The target was a universal stress protein from Betaproteobacteria.

Target sequence: MFKRFLIPTDGSERSLKTAQAALALAKESEATVHVVSVYDPVPVTMMAEYPLPTMNDYQDVLKAQAQKAVDSVKALADADQIACATTVMSSGLTYQAIIDAAKAHHCDLIVMASHGRRGIGAMLLGSETQKVLTHSDIPVLVYR

Starting minibinder sequence: MELSPEELAKRRAERRKRRIKEAVKALERAAALIRREAREAASSSSSEEEAELSLFIPDKGPDGEIYYYELKANITAKQ

Predicted structure:
Amino acid sequence: MFKRFLIPTDGSERSLKTAQAALALAKESEATVHVVSVYDPVPVTMMAEYPLPTMNDYQDVLKAQAQKAVDSVKALADADQIACATTVMSSGLTYQAIIDAAKAHHCDLIVMASHGRRGIGAMLLGSETQKVLTHSDIPVLVYR
Amino acid sequence: MELSPEELAKRRAERRKRRIKEAVKALERAAALIRREAREAASSSSSEEEAELSLFIPDKGPDGEIYYYELKANITAKQ
Repeated sequence: MFKRFLIPTDGSERSLKTAQAALALAKESEATVHVVSVYDPVPVTMMAEYPLPTMNDYQDVLKAQAQKAVDSVKALADADQIACATTVMSSGLTYQAIIDAAKAHHCDLIVMASHGRRGIGAMLLGSETQKVLTHSDIPVLVYR
Repeated sequence: MELSPEELAKRRAERRKRRIKEAVKALERAAALIRREAREAASSSSSEEEAELSLFIPDKGPDGEIYYYELKANITAKQ
């Protein structure tokens, strides 16, 4: 029986719906949860096409968005009295960061959406689910 | 303790069977919870929502590669 869930989120409505399903299962199973959001570092080629005020300012926006995403899920977990911890990670390899977080926190289940709907990040989540499936030795529950 | 290739295959099949049985139970519980929540939402509207829930169970093959089993459940919020 699964007792320790990893819940990746990008803050999208679809990922929040997936997180709600994961939390319902965690409550029924008396499981603990770990919520993770991964944001991609800004590539140098993007800086050349979009001269932002500073790289630090843009990274701060991405980190704040990721932090808001995990906080939203934690609020849902807290409302149901589910033990919940959160982590924000910066990585260009989102699937690997998800697997690493699951291992670091001894998770026995990863709960993911089948595909995302947010711009560039949402597309990566769809392909990231496939990459998690082919690289993880931890069971994966996919909400479609 | 040394096991014959036949005994090793039998143990792997039994382990796979237990994993599938546990996975079916987890999937049924998740599906039931989602159906219950969808029915509660539908009581305030007549909208229909469909969802599919897949549980992927990894298994280590005799070659050391990771394979997975996919278990599916379809979820429809209908009266």

All structures and binding effects described here were computed, not measured.

## Mutant 1: Ala23Gly

Ala23, in the binder's first helix, made no steady contact with the target. Following the swap to glycine, the complex was predicted to be more stable, and this mutant became the parent.

Gly23 made no steady contact either. Elsewhere, binder Ile75 reached target Tyr143 and binder Ile57 lost its packing against target Pro139, but these shifts did not clearly explain the gain.

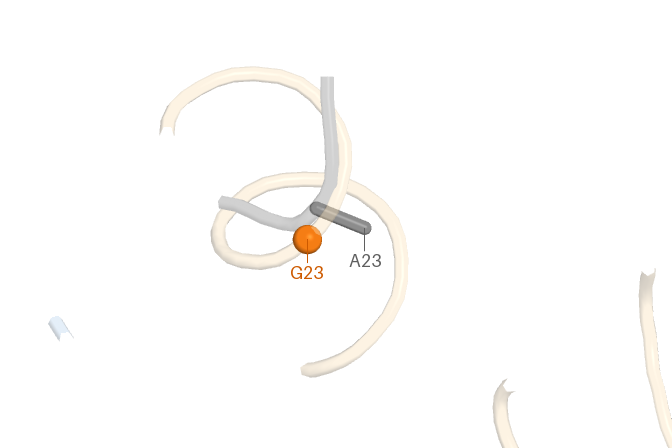
Ala23Gly, with no target residue near enough to draw; close-ups show the old side chain in gray, the new in orange and target residues in blue. Here and below, any dashes link polar atoms that lie close in one sampled model; the description keeps to bonds found in a majority of the models.

## Mutant 2: Leu55Phe

Leu55, on the binder's first strand, lay against target Phe2 and Leu141. With phenylalanine there, predicted binding deteriorated, and the parent was kept.

The mutant could not be placed on the target with confidence, so its contacts were unknown. A rigid aromatic ring may have been too bulky for a space that suited leucine.

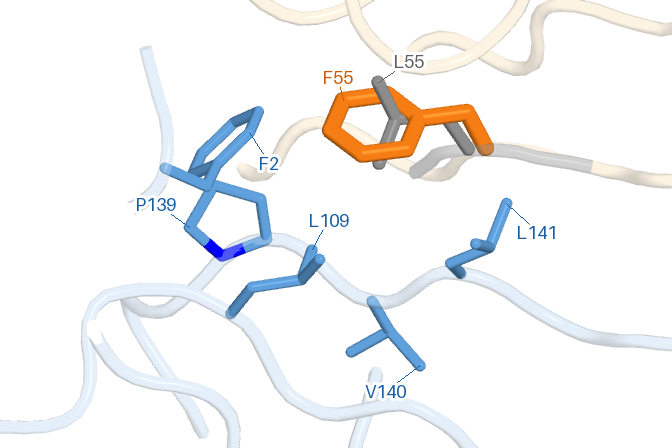
Leu55Phe with target Phe2, Leu109, Pro139, Val140 and Leu141.

## Mutant 3: Lys25Arg + Ala30Ser + Phe56His + Glu70Arg

In the binder's helix, Lys25 had no steady contact and Ala30 touched target Leu25. On its strands, Phe56 packed against target Leu133 and Val142, with a backbone hydrogen bond to Val140, while Glu70 formed a salt bridge with target Arg144. Given these swaps, the mutant was expected to fall short of the parent in binding, and it was discarded.

Arg25 grazed target Met1, Ser30 added a hydrogen bond to target Tyr143, and His56 kept the old contacts. Arg70 lost the salt bridge. That charge reversal, or polar histidine on a hydrophobic patch, could have been costly, but the effects were not separated.

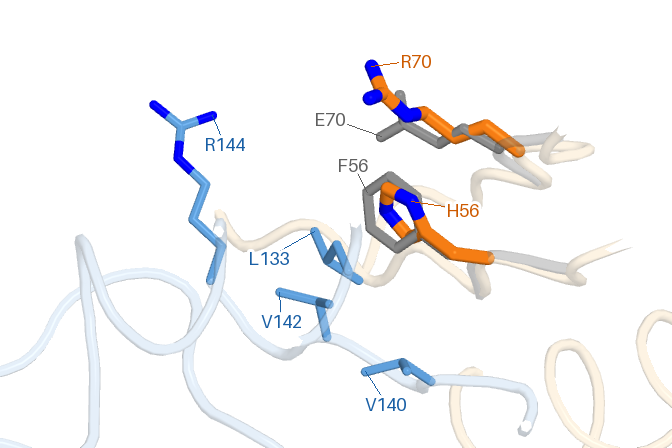
Phe56His + Glu70Arg with target Leu133, Val140, Val142 and Arg144.

## Mutant 4: Tyr68Leu

Tyr68, on the binder's second strand, only brushed target Leu133 and Thr134. After the swap, the modelled complex was about equally stable, and the parent stood.

Leu68 packed against target Leu133. The firmer contact brought no evident benefit, suggesting that this position contributed little.

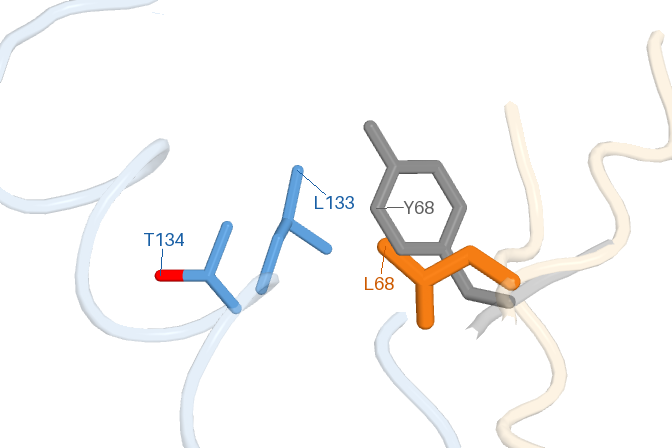
Tyr68Leu with target Leu133 and Thr134.

## Mutant 5: Ala26Leu

Ala26 faced the target's Met1 and Phe2 from the binder's helix. With leucine in its place, predicted binding improved greatly, and the mutant became the new parent.

Leu26 reached target Phe2, Leu25 and Leu109. Its branched side chain probably filled a hydrophobic hollow that alanine's methyl group had left mostly empty, shielding nonpolar surface from water. Binder Arg15 also gained a salt bridge to target Asp137, and binder Arg19 a hydrogen bond to that residue's backbone.

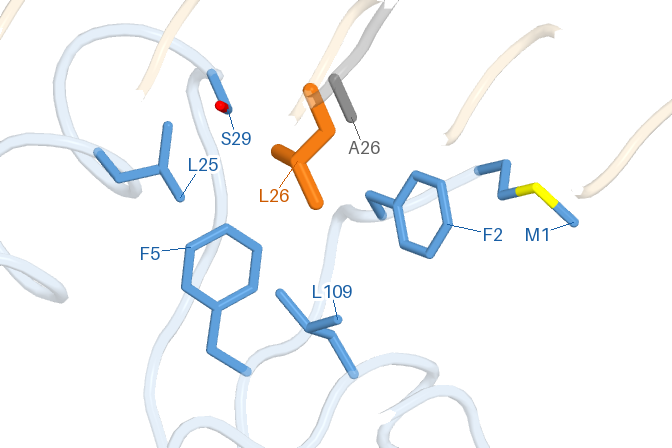
Ala26Leu with target Met1, Phe2, Phe5, Leu25, Ser29 and Leu109.

## Mutant 6: Glu50Pro

Glu50, early in the binder's first strand, had no lasting contact with the target. The proline mutant was expected to equal the parent in binding and was not carried forward.

Pro50 also stayed clear of the target. Proline lacks a backbone amide hydrogen and often disrupts strands, but this position probably lay outside the stretch that paired with the target.

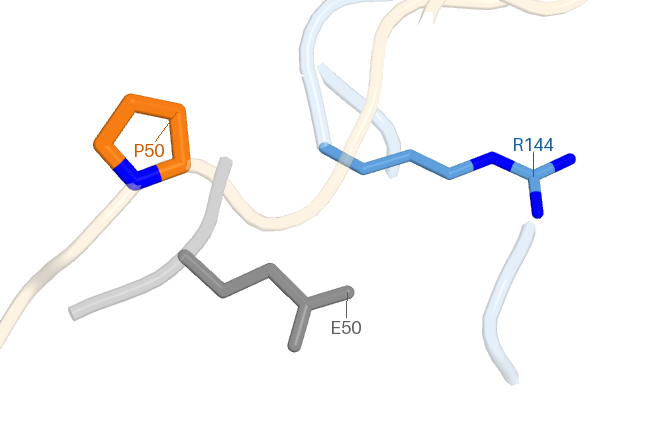
Glu50Pro near target Arg144, with the old binder laid onto the new pose.

## Mutant 7: Leu26Ala + Arg36Val + Glu48Gln + Glu52Asp

Binder Leu26 sat among target Phe2, Leu25 and Leu109, Arg36 grazed target Glu28, and Glu48, in a loop, had no steady partner. Binder Glu52 met target Arg144 through packing, backbone hydrogen bonding and a salt bridge. Following these swaps, the complex was predicted to be far less stable, and the parent was retained.

Ala26 touched only target Phe2, while Val36 and Gln48 made no steady contacts. The shorter Asp52 kept the backbone bond and packing but lost the salt bridge. Undoing the gain of mutant 5 probably explained much of the decline, though the other swaps may have contributed.

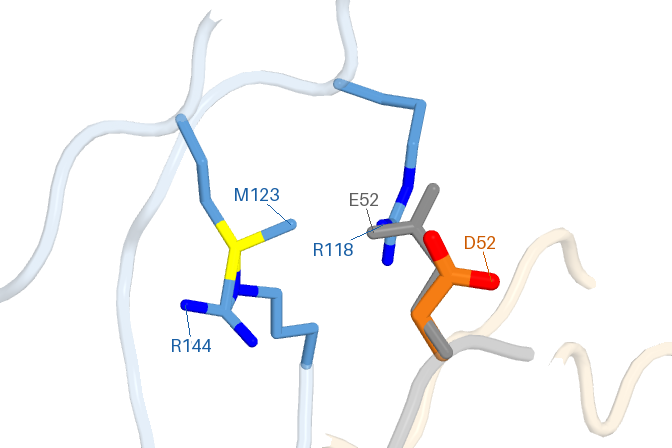
Glu52Asp with target Arg118, Met123 and Arg144.

## Mutant 8: Phe56Leu

Binder Phe56 covered target Leu133 and Val142 and bonded through its backbone to Val140. With leucine, predicted binding held steady, so the parent did not change.

Leu56 preserved those contacts and also touched target Leu125. The patch appeared to accept a sizeable hydrophobic side chain whether or not it was aromatic.

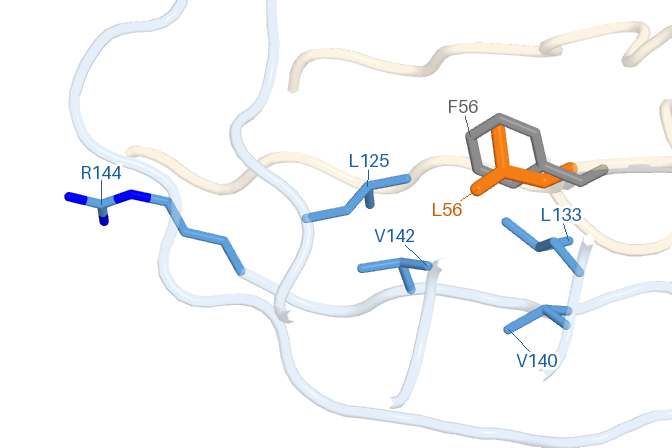
Phe56Leu with target Leu125, Leu133, Val140, Val142 and Arg144.

## Mutant 9: Glu22Arg + Glu48Thr + Phe56Tyr + Tyr67Phe

Glu22, in the binder's helix, packed against target Met1 and Phe2, and Phe56 rested on target Leu133 and Val142. Binder Glu48 and Tyr67 had no steady contacts. Given these swaps, the mutant was expected to surpass the parent in binding, and all four were carried forward.

Arg22 lay against target Phe2 and formed a salt bridge with Asp108. Tyr56 kept phenylalanine's contacts and added a hydrogen bond to target Arg144. Thr48 and Phe67 remained off the interface, and binder Arg15 and Arg19 lost their links to target Asp137. The new polar contacts were plausible contributors, but no single swap could be credited.

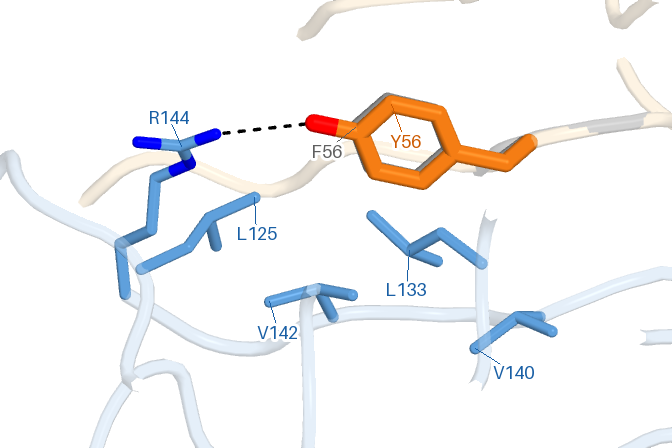
Phe56Tyr with target Leu125, Leu133, Val140, Val142 and Arg144.

## Mutant 10: Leu26Asp

Binder Leu26 occupied the hollow lined by target Phe2, Leu25 and Leu109. After the swap to aspartate, the computed complex was much less stable, and the mutant was rejected.

Asp26 touched only target Met1, and binder Arg29 lost its packing against target Leu25 and Glu28. A carboxylate is costly to strip of water, and this short, charged side chain probably could neither fill the hollow nor find a partner within it.

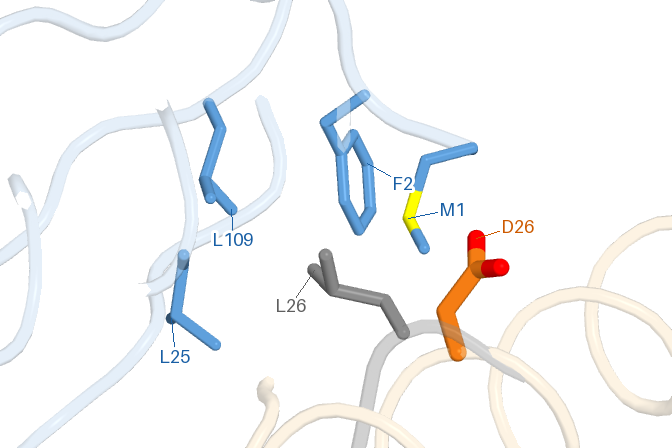
Leu26Asp with target Met1, Phe2, Leu25 and Leu109.

## Mutant 11: Tyr56Leu

Binder Tyr56 packed against target Leu133 and Val142 and hydrogen-bonded to Arg144 and the Val140 backbone. Predicted binding was essentially unchanged with leucine, and the parent stayed.

Leu56 gave up the bond to target Arg144 but kept the other contacts and reached Leu125, while binder Ser54 picked up a bond to Arg144. Tyrosine's hydroxyl therefore seemed dispensable, or at least replaceable.

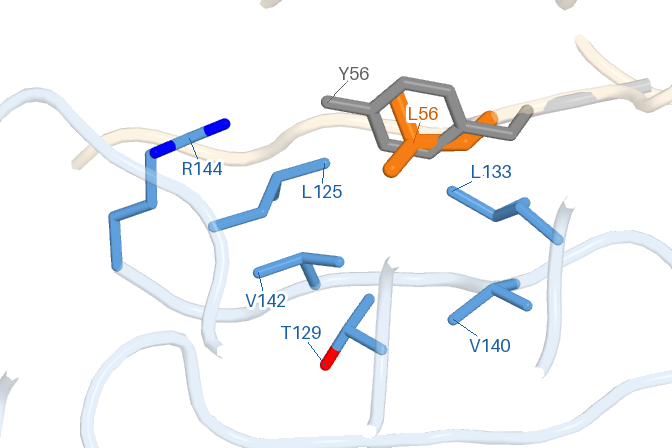
Tyr56Leu with target Leu125, Thr129, Leu133, Val140, Val142 and Arg144.

## Mutant 12: Tyr69Phe

Tyr69, on the binder's second strand, did not steadily touch the target. The phenylalanine mutant was expected to match the parent in binding and was not adopted.

Phe69 was likewise out of contact, so the missing hydroxyl presumably had no role at the interface. Binder Arg22 slipped off target Phe2 without apparent cost.

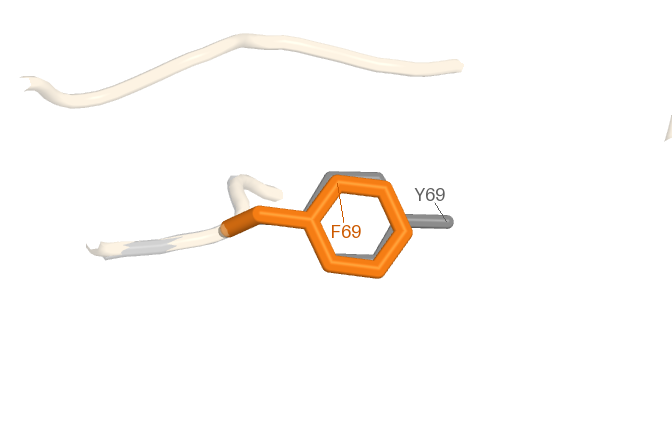
Tyr69Phe, with no target residue close enough to draw.

## Mutant 13: Gly23Glu + Arg29Lys + Leu53His + Ile57Val

In the binder's helix, Gly23 grazed target Phe2, while Arg29 packed against target Met1, Leu25 and Glu28 and hydrogen-bonded to target Ser29. On the binder's first strand, Leu53 met target Tyr143 and Ile57 brushed Pro139. Following these swaps, the complex was predicted to be far less stable, and the parent was kept.

No reliable binding arrangement emerged, so new contacts could not be assigned. Glutamate may have crowded the space beside target Phe2, or histidine may have weakened the strand's hydrophobic face, but the loss could not be traced to one swap.

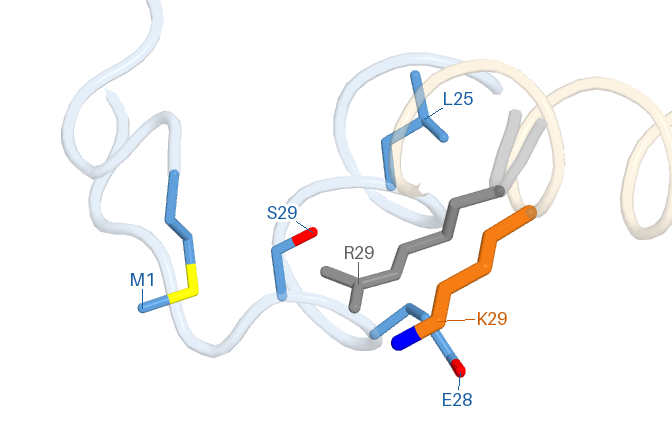
Arg29Lys with target Met1, Leu25, Glu28 and Ser29.

## Mutant 14: Arg22Glu

Binder Arg22 lay on target Phe2 and paired with Asp108. When glutamate was restored, predicted binding held level, and arginine stayed in the parent.

Glu22 had no salt bridge and only skimmed target Phe2. Ion pairs exposed to water often contribute little, which may have applied here. Arg22 alone was thus unlikely to explain the gain in mutant 9.

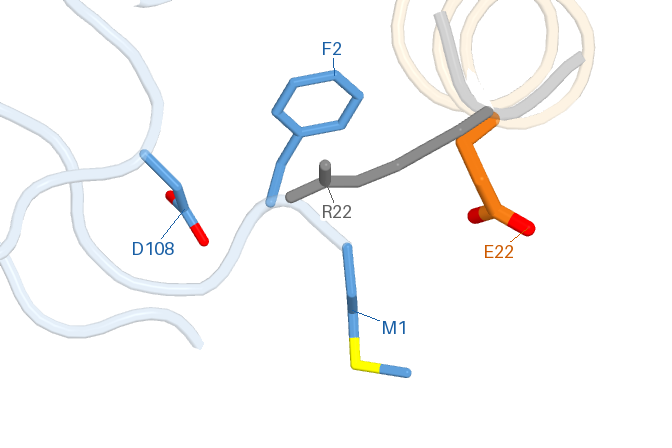
Arg22Glu with target Met1, Phe2 and Asp108.

## Mutant 15: Ser54Asn

Ser54, on the binder's first strand, was hydrogen-bonded to target Val142, backbone to backbone. The asparagine mutant was expected to bind about as well as the parent, which was retained.

Asn54 kept that bond, presumably because strand pairing depended little on the side chain. Binder Arg29 lost its contacts with target Leu25, Glu28 and Ser29, suggesting that these were not essential.

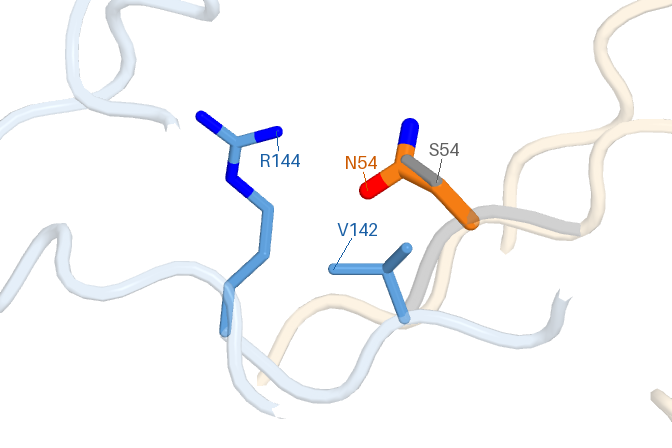
Ser54Asn with target Val142 and Arg144.

## Mutant 16: Pro58Leu

Pro58, at the end of the binder's first strand, nestled against the target loop of Asp137, Ile138 and Pro139. After the swap, the modelled complex was much less stable, and the parent stood.

Leu58 made only glancing contact with target Leu133, Ser136 and Asp137. Proline's compact ring probably both fitted the loop and held the binder's backbone in shape, which a larger, more flexible side chain could not do.

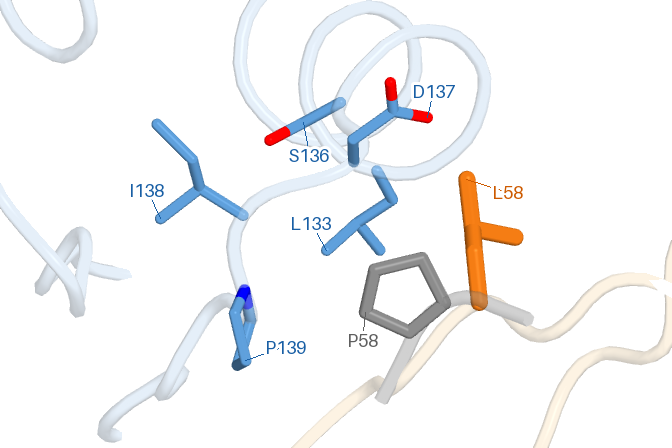
Pro58Leu with target Leu133, Ser136, Asp137, Ile138 and Pro139.

## Mutant 17: Arg22Glu + Leu26Ala + Ile34Leu + Tyr56Leu

In the binder's helix, Arg22 contacted target Phe2 and Asp108, Leu26 met target Phe2, Leu25 and Leu109, and Ile34 touched target Tyr143. Binder Tyr56 covered target Leu133 and Val142 and bonded to Arg144. With these swaps, predicted binding deteriorated sharply, and the mutant was discarded.

Glu22 had no steady contact, and Ala26 reached only target Met1 and Phe2. Leu34 added target Ala21, while Leu56 traded the Arg144 bond for packing against Leu125. Since Arg22Glu and Tyr56Leu had each been neutral alone, emptying the hollow at position 26 was the likeliest cause, though Ile34Leu and combined effects could not be excluded.

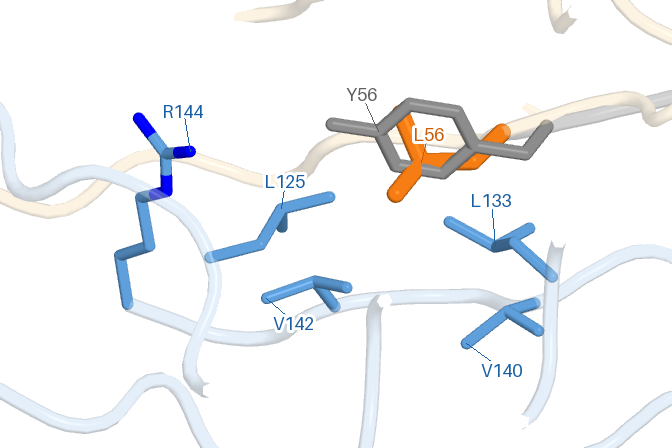
Tyr56Leu with target Leu125, Leu133, Val140, Val142 and Arg144.

## The resulting binder

The best design was mutant 9, which differed from the start by Glu22Arg + Ala23Gly + Ala26Leu + Glu48Thr + Phe56Tyr + Tyr67Phe. It was predicted to bind far better than the starting minibinder, with a confidently modelled interface.

Final sequence: MELSPEELAKRRAERRKRRIKRGVKLLERAAALIRREAREAASSSSSTEEAELSLYIPDKGPDGEIFYYELKANITAKQ

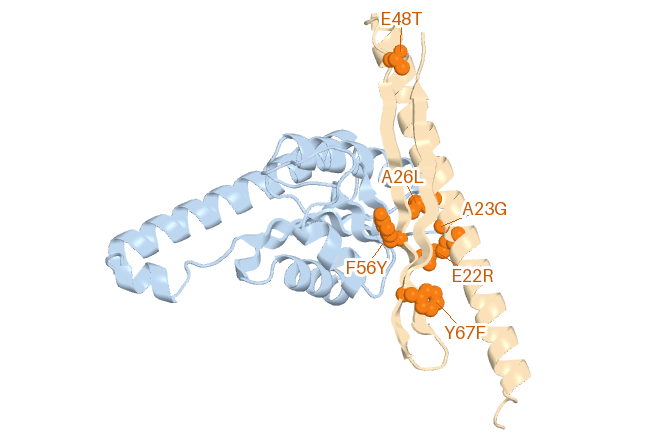
The whole final complex, with the target in pale blue, the binder in pale orange and side chains that differ from the start as orange spheres.

The predictions favored a binder that combined a hydrophobic helix face with a paired strand. On the helix, the clearest preference was for leucine at position 26, filling the hollow between target Phe2, Leu25 and Leu109. Binder Ala30, Leu33 and Ile34 extended this face over target Ala24, Leu25 and Tyr143. Glycine was favored over alanine at position 23, for reasons the contacts left unclear.

On the strand, binder positions 52, 54 and 56 formed backbone hydrogen bonds with target Arg144, Val142 and Val140, while binder Leu53 and Leu55 packed against target Tyr143 and Leu141. Position 56 accepted phenylalanine, tyrosine or leucine over target Leu133 and Val142, and proline was favored at 58, against the target's Asp137 to Pro139 loop. Binder positions 22, 50, 54, 68 and 69 tolerated the single swaps tried.

The predictions argued against a small or charged residue at 26, phenylalanine at 55 and leucine in place of Pro58. Overall, they favored well-fitted hydrophobic side chains along the helix and paired strand more clearly than any added salt bridge or side-chain hydrogen bond.